The target is a STAS domain-containing protein from Streptomyces.

Target sequence: MTVDPRRSSPTTAPVRIAEADGHHAVLTFSGDLDAPALRVLEEILLDHRLREPTAWTLDMTGLRHIDLACAYALLRAVTETPEREIAITVRGARPAVHRTLRHAGVDTVATFEH

Starting nanobody binder, with each chain numbered sequentially: DVQLVESGGGVVQPGGSLRLSCVASGYTGPIFIAGWYRQAPGKEREKVAHIFSNGRTRYADSAKGRFTISRDESKNTVYLQMNSLRPEDTAAYYCRAFYEELMESYWGQGTLVTVSS

The two are predicted to dock like this:
């Protein structure tokens, strides 16, 4: 069993920082956030560009699936930031994703939009 | 199995205070997130206040400045101190706890708060 690196999509990350300034960050989610994506997600959530903004928008319009471990990692990153409260907006989460995020407790820190 | 039992609800006049308690039992591991939700008649359940394992707190706008969440880990108890109560605070108040090791959250049965003018 072999994996062809050229058939994978190495330039397409399941999560990326689309915008970041000193006030607001936008993270774009796509595809599936499950066990293979967890380390990439955790690495992006430690990116220095996310340390200053007090508002994050999580654009989940392209996200098909998220498991509880990834939802928990997201929640953990938000709750362990500096003393400033980060205002989180989740945009475009489809119903199954929304249910998983709520089950993990992301609703404790986030407002959900369409 | 995990059980959350709320108490401290009741009837108070506007401007009064109540202290809600939520006692957790059935699992000895740490609570990652604990908090309070409320549901007024004819409305959806809404978040009120949460306390995280690192001690940080978050409040809904309607609760800021009037309500204080705290916990006593030695008693497995989460508190909501509610001051300056108003008729719009009338609701059933529910405790919720999320346990990281179980990857699960649990709800209490609720305690009624009535603020009558």
């Amino acid at each position: 069993m072999t994996v062809d690196p050229r058939r994978s999509s190495p330039t397409t990350a399941p999560v990326r920082i689309a915008e970041a300034d000193g006030h607001h960050a936008v993270l774009t989610f796509s595809g599936d956030l499950d066990a293979p994506a967890l380390r990439v997600l955790e690495e992006i959530l430690l990116d220095h560009r996310l340390r200053e903004p007090t508002a994050w928008t999580l654009d989940m319009t392209g996200l098909r699936h998220i498991d509880l471990a990834c939802a928990y990692a997201l929640l953990r990153a938000v709750t362990e930031t500096p003393e400033r409260e980060i205002a989180i907006t989740v945009r475009g989460a489809r119903p199954a994703v929304h249910r998983t995020l709520r089950h993990a407790g992301v609703d404790t820190v986030a407002t959900f939009e369409h | 199995d995990v059980q959350l039992v709320e108490s401290g609800g009741g009837v108070v006049q506007p401007g009064g205070s109540l202290r809600l308690s939520c006692v957790a039992s059935g699992y000895t591991g740490p609570i990652f997130i604990a908090g309070w939700y409320r549901q007024a008649p004819g409305k959806e359940r809404e978040k009120v206040a949460h306390i995280f394992s690192n001690g940080r707190t978050r409040y809904a706008d309607s609760a800021k400045g009037r309500f204080t969440i705290s916990r006593d880990e030695s008693k497995n108890t989460v508190y909501l101190q509610m001051n300056s109560l108003r008729p719009e605070d009338t609701a059933a108040y529910y405790c919720r706890a999320f346990y990281e090791e179980l990857m699960e959250s649990y709800w209490g049965q609720g305690t009624l708060v009535t603020v009558s003018s």

Every structure and outcome here comes from computational prediction, and none has been measured in an experiment.

The change p.Phe32Trp in the binder's CDR1 produces predicted binding about equal to that of the starting design, which remains the running best. Phe32 rests against the target's helical residues Tyr72 and Leu75. The larger indole keeps both and also reaches target Arg76, so there seems to be room for a bigger ring but little to gain from it.

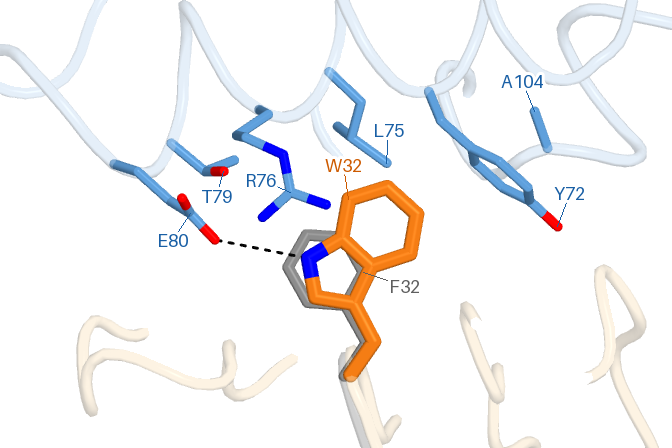
The change p.Phe32Trp, with the old side chain in gray, the new one in orange, and target residues including Tyr72, Leu75 and Arg76 in blue. Each close-up shows one of several predicted models, with close polar atoms joined by dashes; the description keeps to bonds found in a majority of the models.

One would expect the CDR2 variant with p.Phe52Gly and p.Arg56Thr to bind far more weakly than the running best. Binder Phe52 covers target Thr79 and Val109, while binder Arg56 hydrogen-bonds to the target backbone at Thr81 and Pro82. The variant cannot be placed reliably on the target. Losing the ring, losing arginine's reach, or both could be responsible.

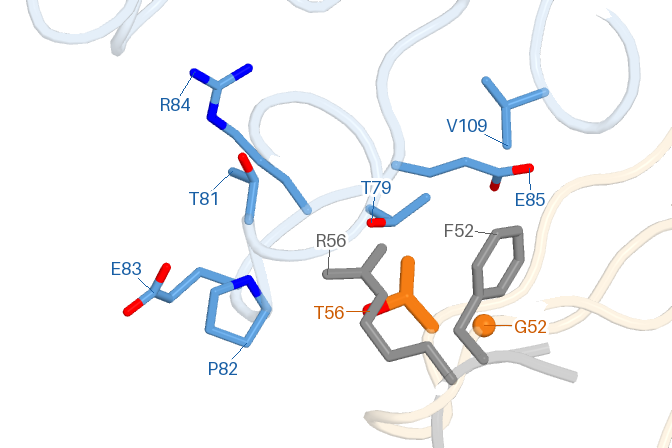
The changes p.Phe52Gly and p.Arg56Thr, near target Thr79, Thr81, Pro82 and Val109.

Consider p.Arg96Asn with p.Glu100Val in CDR3, which together greatly worsen predicted binding. Binder Arg96 forms a salt bridge with target Asp107, and binder Glu100 forms one with target Arg76 while hydrogen-bonding to Tyr72. Neutral replacements cannot supply these charge pairs, a plausible reason why no dependable complex emerges.

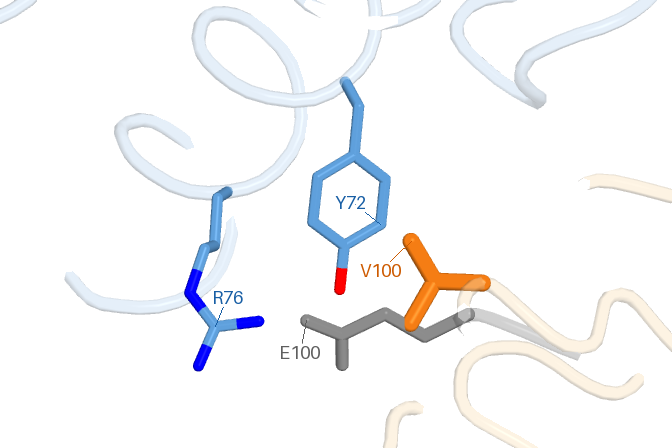
The change p.Glu100Val, overlaid on the earlier design's pose beside target Tyr72 and Arg76.

In CDR3, p.Phe98Leu produces modelled binding roughly equivalent to the running best and is not kept. Phenylalanine lies against target Ala104, whereas leucine leans toward target Tyr72. Binder Glu100 loses its salt bridge, and binder Met103 leaves target Leu68. In this setting a smaller hydrophobic side chain appears adequate despite those losses.

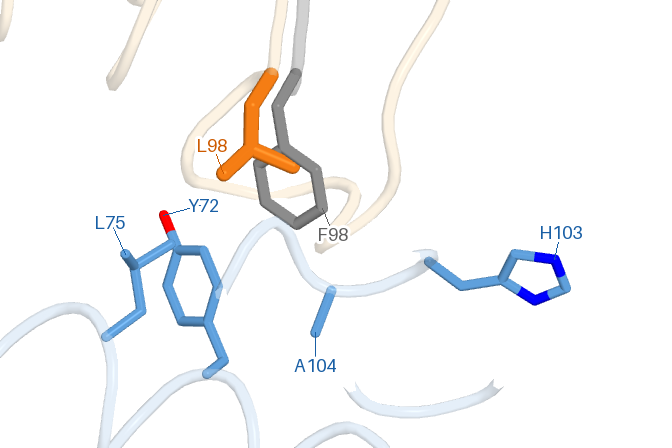
The change p.Phe98Leu among target Tyr72, Leu75, His103 and Ala104.

The CDR2 variant with p.Asn54Tyr and p.Arg56Leu is expected to bind much more weakly than the running best. Both original side chains hydrogen-bond to the target backbone, Asn54 at Thr79 and Arg56 at Thr81 and Pro82. Exposed backbone may be poorly served by a bulky ring and a nonpolar chain, though the modelled arrangement is too uncertain to confirm this.

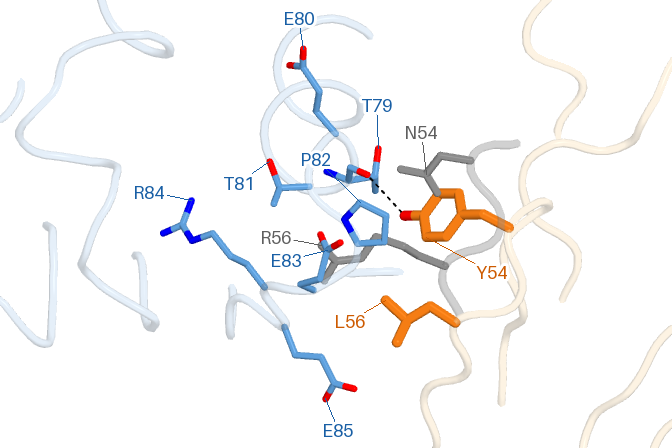
The changes p.Asn54Tyr and p.Arg56Leu along the target stretch from Thr79 to Glu85.

Take p.Phe52Tyr in CDR2 with p.Tyr99Phe in CDR3, which improve predicted binding and are both carried forward. Tyr52 preserves the ring's packing against target Thr79 and Val109, and adds packing and a hydrogen bond with target Thr108. Binder position 99 has no persistent contact before or after, and binder Glu100 loses its salt bridge. The new hydroxyl is the likeliest explanation, but the pair does not isolate it.

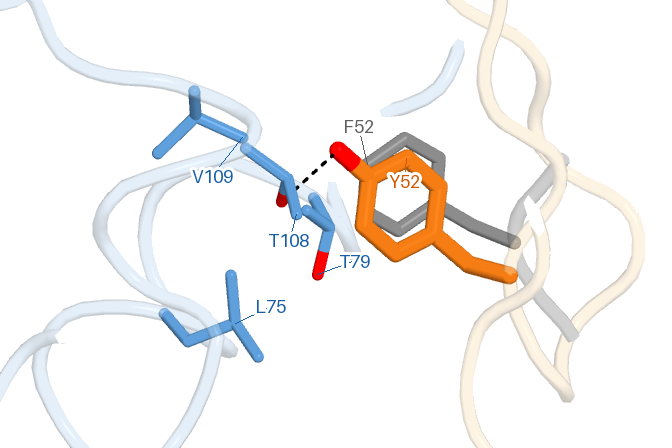
The change p.Phe52Tyr with target Leu75, Thr79, Thr108 and Val109.

Combining p.Tyr52Phe with p.Arg96Tyr produces far looser predicted binding than the new running best, with no trustworthy placement on the target. The reversion removes the hydroxyl that bonds to target Thr108, and the other change removes the charge paired with target Asp107. Since Phe52 supports a defined complex in the starting design, suspicion falls mainly on losing Arg96.

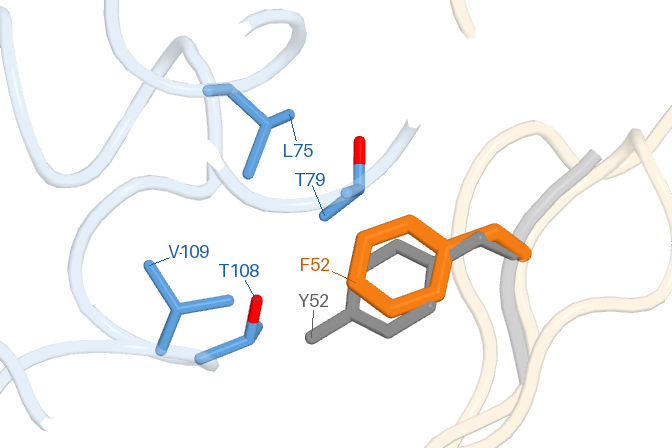
The change p.Tyr52Phe, laid onto the earlier pose near target Thr79, Thr108 and Val109.

One would expect the CDR3 variant with p.Glu100Asp and p.Met103Ile to bind more tightly, and it becomes the running best. Binder Met103 touches target Leu68 and bonds through its backbone to target His103, whereas Ile103 packs directly against that histidine. Neither acid at binder position 100 holds a steady contact here, and binder Arg56 gains a hydrogen bond to the backbone of target Pro82. Branched isoleucine may seat the loop better, although either change could contribute.

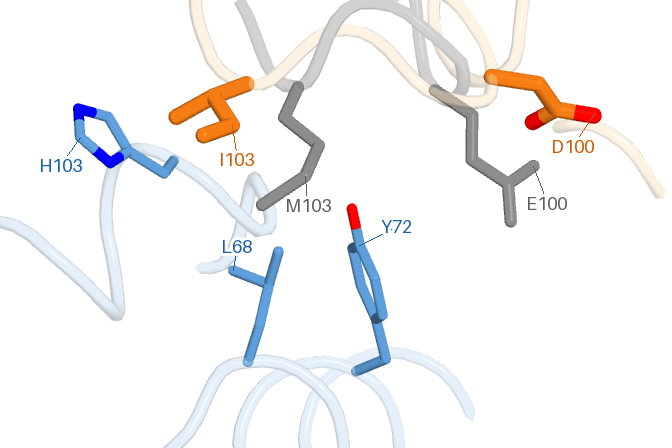
The changes p.Glu100Asp and p.Met103Ile with target Leu68, Tyr72 and His103.

Consider p.Tyr59Thr in CDR2 with p.Phe98Leu in CDR3, which sharply worsen computed binding. Binder Tyr59 only brushes target Glu85, and threonine gives up that contact. Binder Phe98 now sits against target Gly105 and Thr108, which leucine merely grazes. Binder Tyr52 also loses its hydrogen bond to Thr108. Gains elsewhere, including a salt bridge from binder Asp100 to target Arg76, apparently do not compensate.

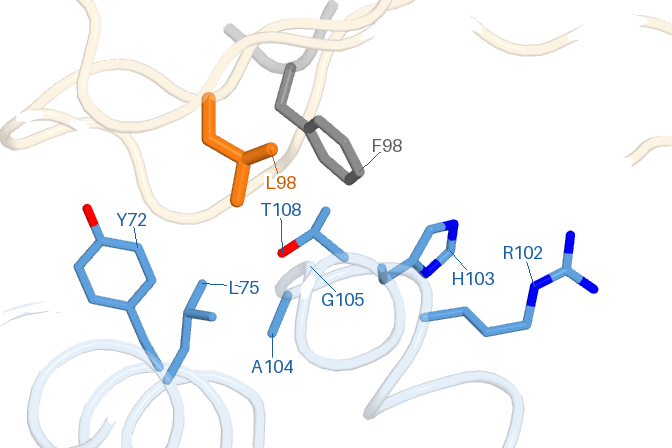
The change p.Phe98Leu beside target Leu75, Ala104, Gly105 and Thr108.

On its own, p.Glu101Gly in CDR3 produces tighter predicted binding and joins the running best. Neither residue makes lasting contact with the target, and binder Ile33 stops packing against target Leu75, so the contacts do not explain the gain. Glycine might let the loop adopt an easier conformation, or removing a negative charge might help.

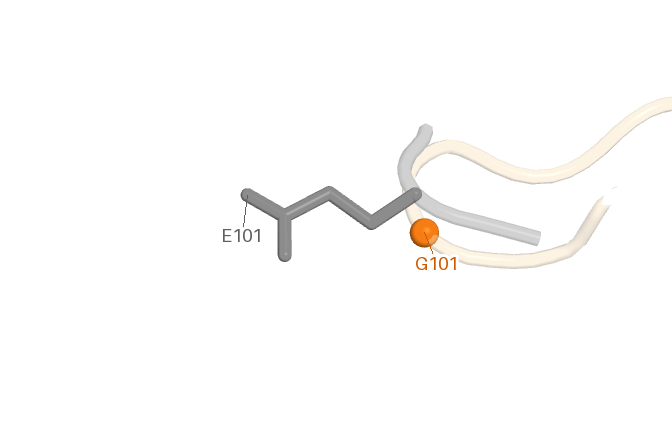
The change p.Glu101Gly, with no target residue close enough to draw.

The p.Tyr52Asn variant is expected to bind far more weakly than the running best, and its position on the target is unresolved. Tyrosine combines packing against target Thr79 and Val109 with a hydrogen bond to Thr108. Asparagine can also form hydrogen bonds, but it is shorter and lacks a broad nonpolar face. Polarity alone therefore seems insufficient at this CDR2 position.

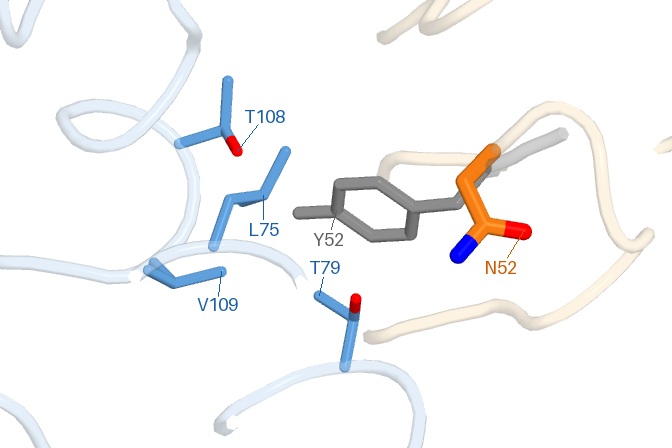
The change p.Tyr52Asn, superimposed on the earlier pose with target Thr79, Thr108 and Val109.

Now take p.Phe98Tyr with p.Ile103Phe in CDR3, which greatly worsen modelled binding. Tyr98 retains the packing against target Gly105 and Thr108 and adds a hydrogen bond to target Asp107, while binder Phe103 still meets target His103. These contacts do not account for the decline. Burying a hydroxyl or fitting a larger ring may carry a cost, so an added hydrogen bond is no guarantee of improvement.

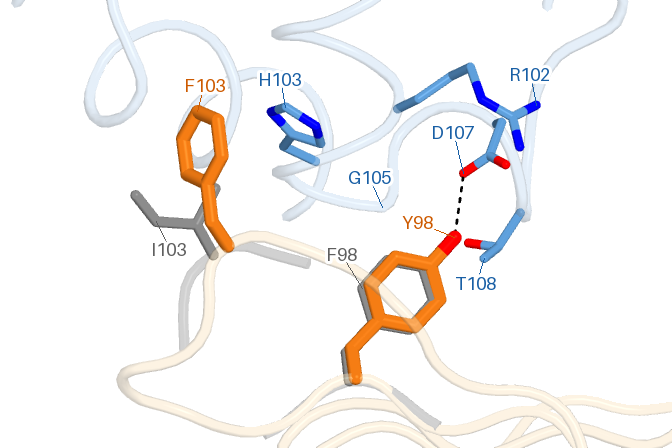
The changes p.Phe98Tyr and p.Ile103Phe near target His103, Gly105, Asp107 and Thr108.

Together, p.Arg56Asn in CDR2 and p.Phe98His in CDR3 produce much looser predicted binding than the running best. Arg56 by now only skims the target, whereas asparagine bonds to the backbone of target Thr79 and rests on Pro82. His98 keeps target Gly105 and bonds to the backbone of Arg102, but no longer packs against Thr108. That lost packing may outweigh the polar gains, which include a salt bridge from binder Lys64 to target Glu85.

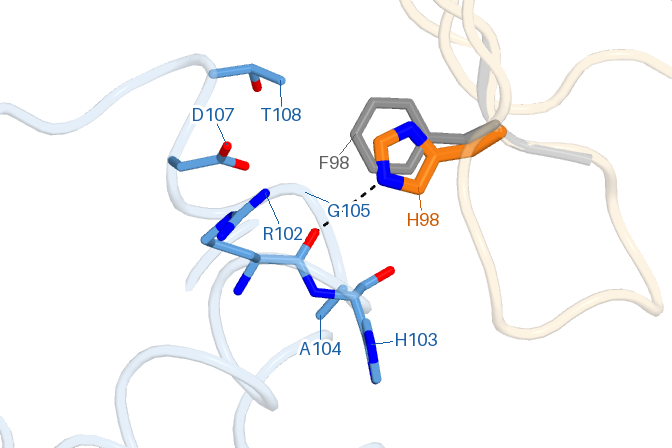
The change p.Phe98His with target Arg102, Gly105 and Thr108.

One would expect the variant with p.Asn54Asp in CDR2 and p.Ile103Leu in CDR3 to bind far more weakly than the running best. Binder Asn54 lies at the fringe of target Thr79 and Glu80, where an aspartate could be repelled by the glutamate. Leucine, being differently branched, might fit target His103 less well than isoleucine. No convincing complex is predicted, so both ideas remain conjecture.

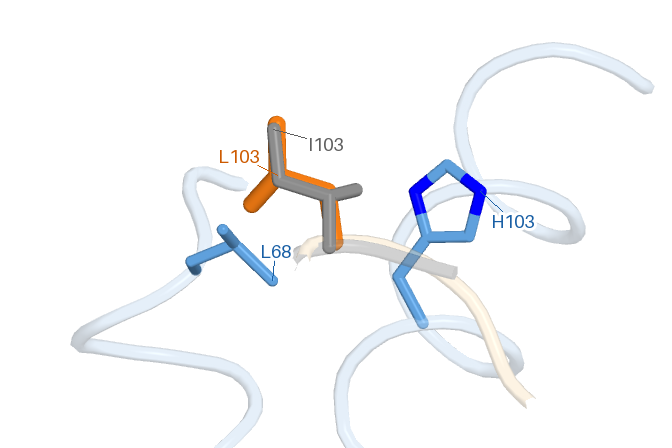
The change p.Ile103Leu, placed on the earlier pose beside target Leu68 and His103.

Consider p.Arg58Lys with p.Tyr59Asn in CDR2, which worsen predicted binding. Arg58 packs against target Glu85 and Val109, forms a salt bridge with that glutamate, and bonds to the backbone of target Ile86. Lysine keeps only the Val109 contact, and Asn59 loses tyrosine's light touch on Glu85. Arginine's flat guanidinium group can engage several partners at once, which may be why conserving the charge is not enough.

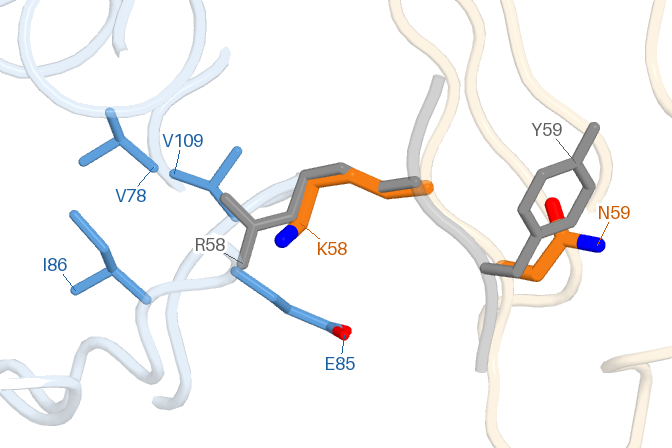
The changes p.Arg58Lys and p.Tyr59Asn near target Glu85, Ile86 and Val109.

Pairing p.Phe32Ile in CDR1 with p.Tyr52Leu in CDR2 produces far looser computed binding than the running best and leaves the binder's placement in doubt. Phe32 normally lies against target Tyr72, and Tyr52 spans target Thr79, Thr108 and Val109. Both replacements are hydrophobic, but neither is flat and leucine has no hydroxyl. At least one site appears to need more than a greasy side chain.

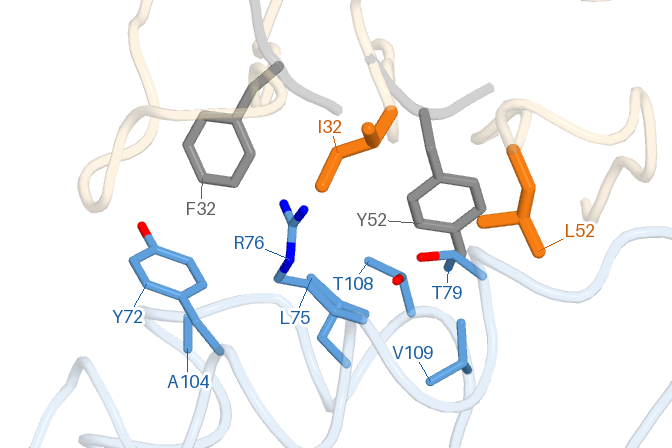
The changes p.Phe32Ile and p.Tyr52Leu with target Tyr72, Thr79, Thr108 and Val109.

The p.Phe98Leu variant, made alone on the current running best, is expected to bind much more weakly. Firm packing against target Gly105 and Thr108 gives way to glancing contacts. Binder Lys47 loses its packing and Tyr52 its hydrogen bond at Thr108, and binder Arg58 leaves target Val109, while binder Phe32 gains contact with target Leu75, Arg76 and Thr79. The same change is neutral in the starting design, which suggests that the ring has become important as the surrounding interface has shifted.

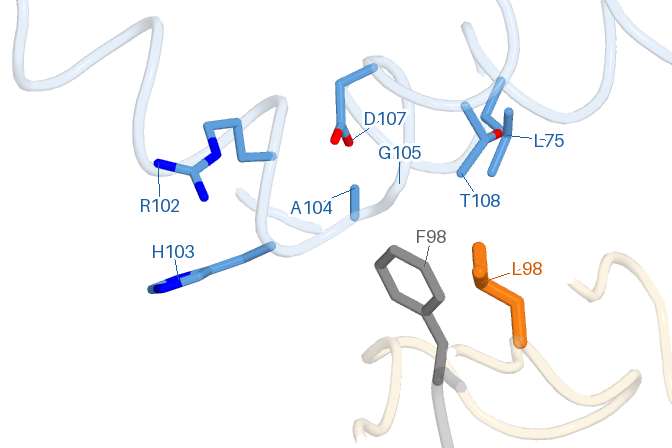
The change p.Phe98Leu amid target Leu75, Ala104, Gly105, Asp107 and Thr108.

Take p.Arg56Lys in CDR2 with p.Ile103Met in CDR3, which worsen modelled binding. Lysine packs against target Pro82 and bonds to its backbone, a more definite contact than arginine makes here. Methionine returns to target Leu68 at the expense of packing against His103. This fits a preference for isoleucine at binder position 103, although that position is never changed alone.

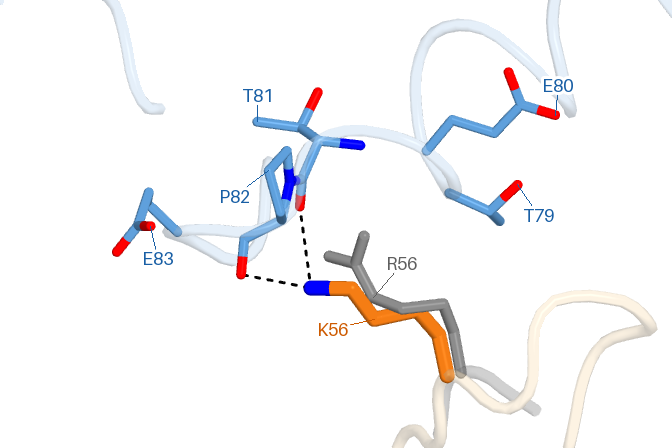
The change p.Arg56Lys beside the target stretch from Thr79 to Glu83.

The best design overall carries p.Phe52Tyr, p.Tyr99Phe, p.Glu100Asp, p.Glu101Gly and p.Met103Ile. It is predicted to bind far better than the starting design, and its interface is modelled with confidence.

Final binder sequence: DVQLVESGGGVVQPGGSLRLSCVASGYTGPIFIAGWYRQAPGKEREKVAHIYSNGRTRYADSAKGRFTISRDESKNTVYLQMNSLRPEDTAAYYCRAFFDGLIESYWGQGTLVTVSS

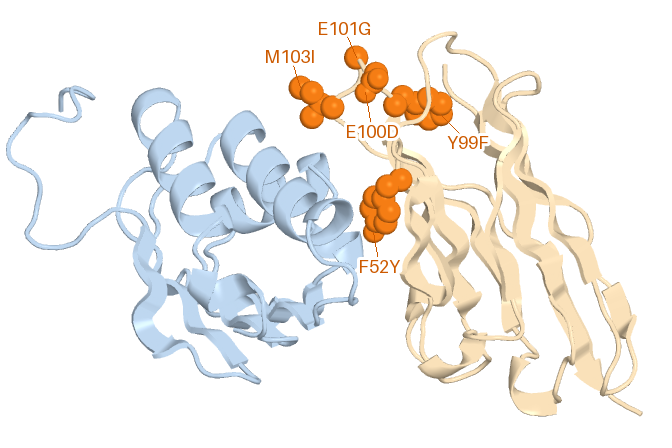
The whole final complex, with the target pale blue, the binder pale orange, and side chains that differ from the start as orange spheres.

The predictions favor a binder that gathers around the target's stretch from Gly105 to Val109. Binder position 52 does best with tyrosine, whose ring covers target Thr79 and Val109 while it hydrogen-bonds to Thr108. Binder position 98 does best with phenylalanine against target Gly105 and Thr108. Arginines at binder positions 58 and 96 pair with target Glu85 and Asp107, respectively. Binder Lys47 and His50 also pack against Thr108, with Lys47 bonding to the target backbone at Asp107 and Ala110, though neither is varied.

Around this core, the predictions favor an aromatic ring at binder position 32 against target Tyr72, isoleucine at binder position 103 against target His103, and glycine at binder position 101, away from direct contact. They disfavor non-aromatic residues at position 52, replacing either core arginine, and smaller or more polar substitutes for Phe98 once it is seated on Thr108. Variants that alter binder Asn54 or Arg56 also fare poorly. Many of these preferences rest on paired changes, so the firmest are those at positions 52, 98 and 101, where single changes shift predicted binding.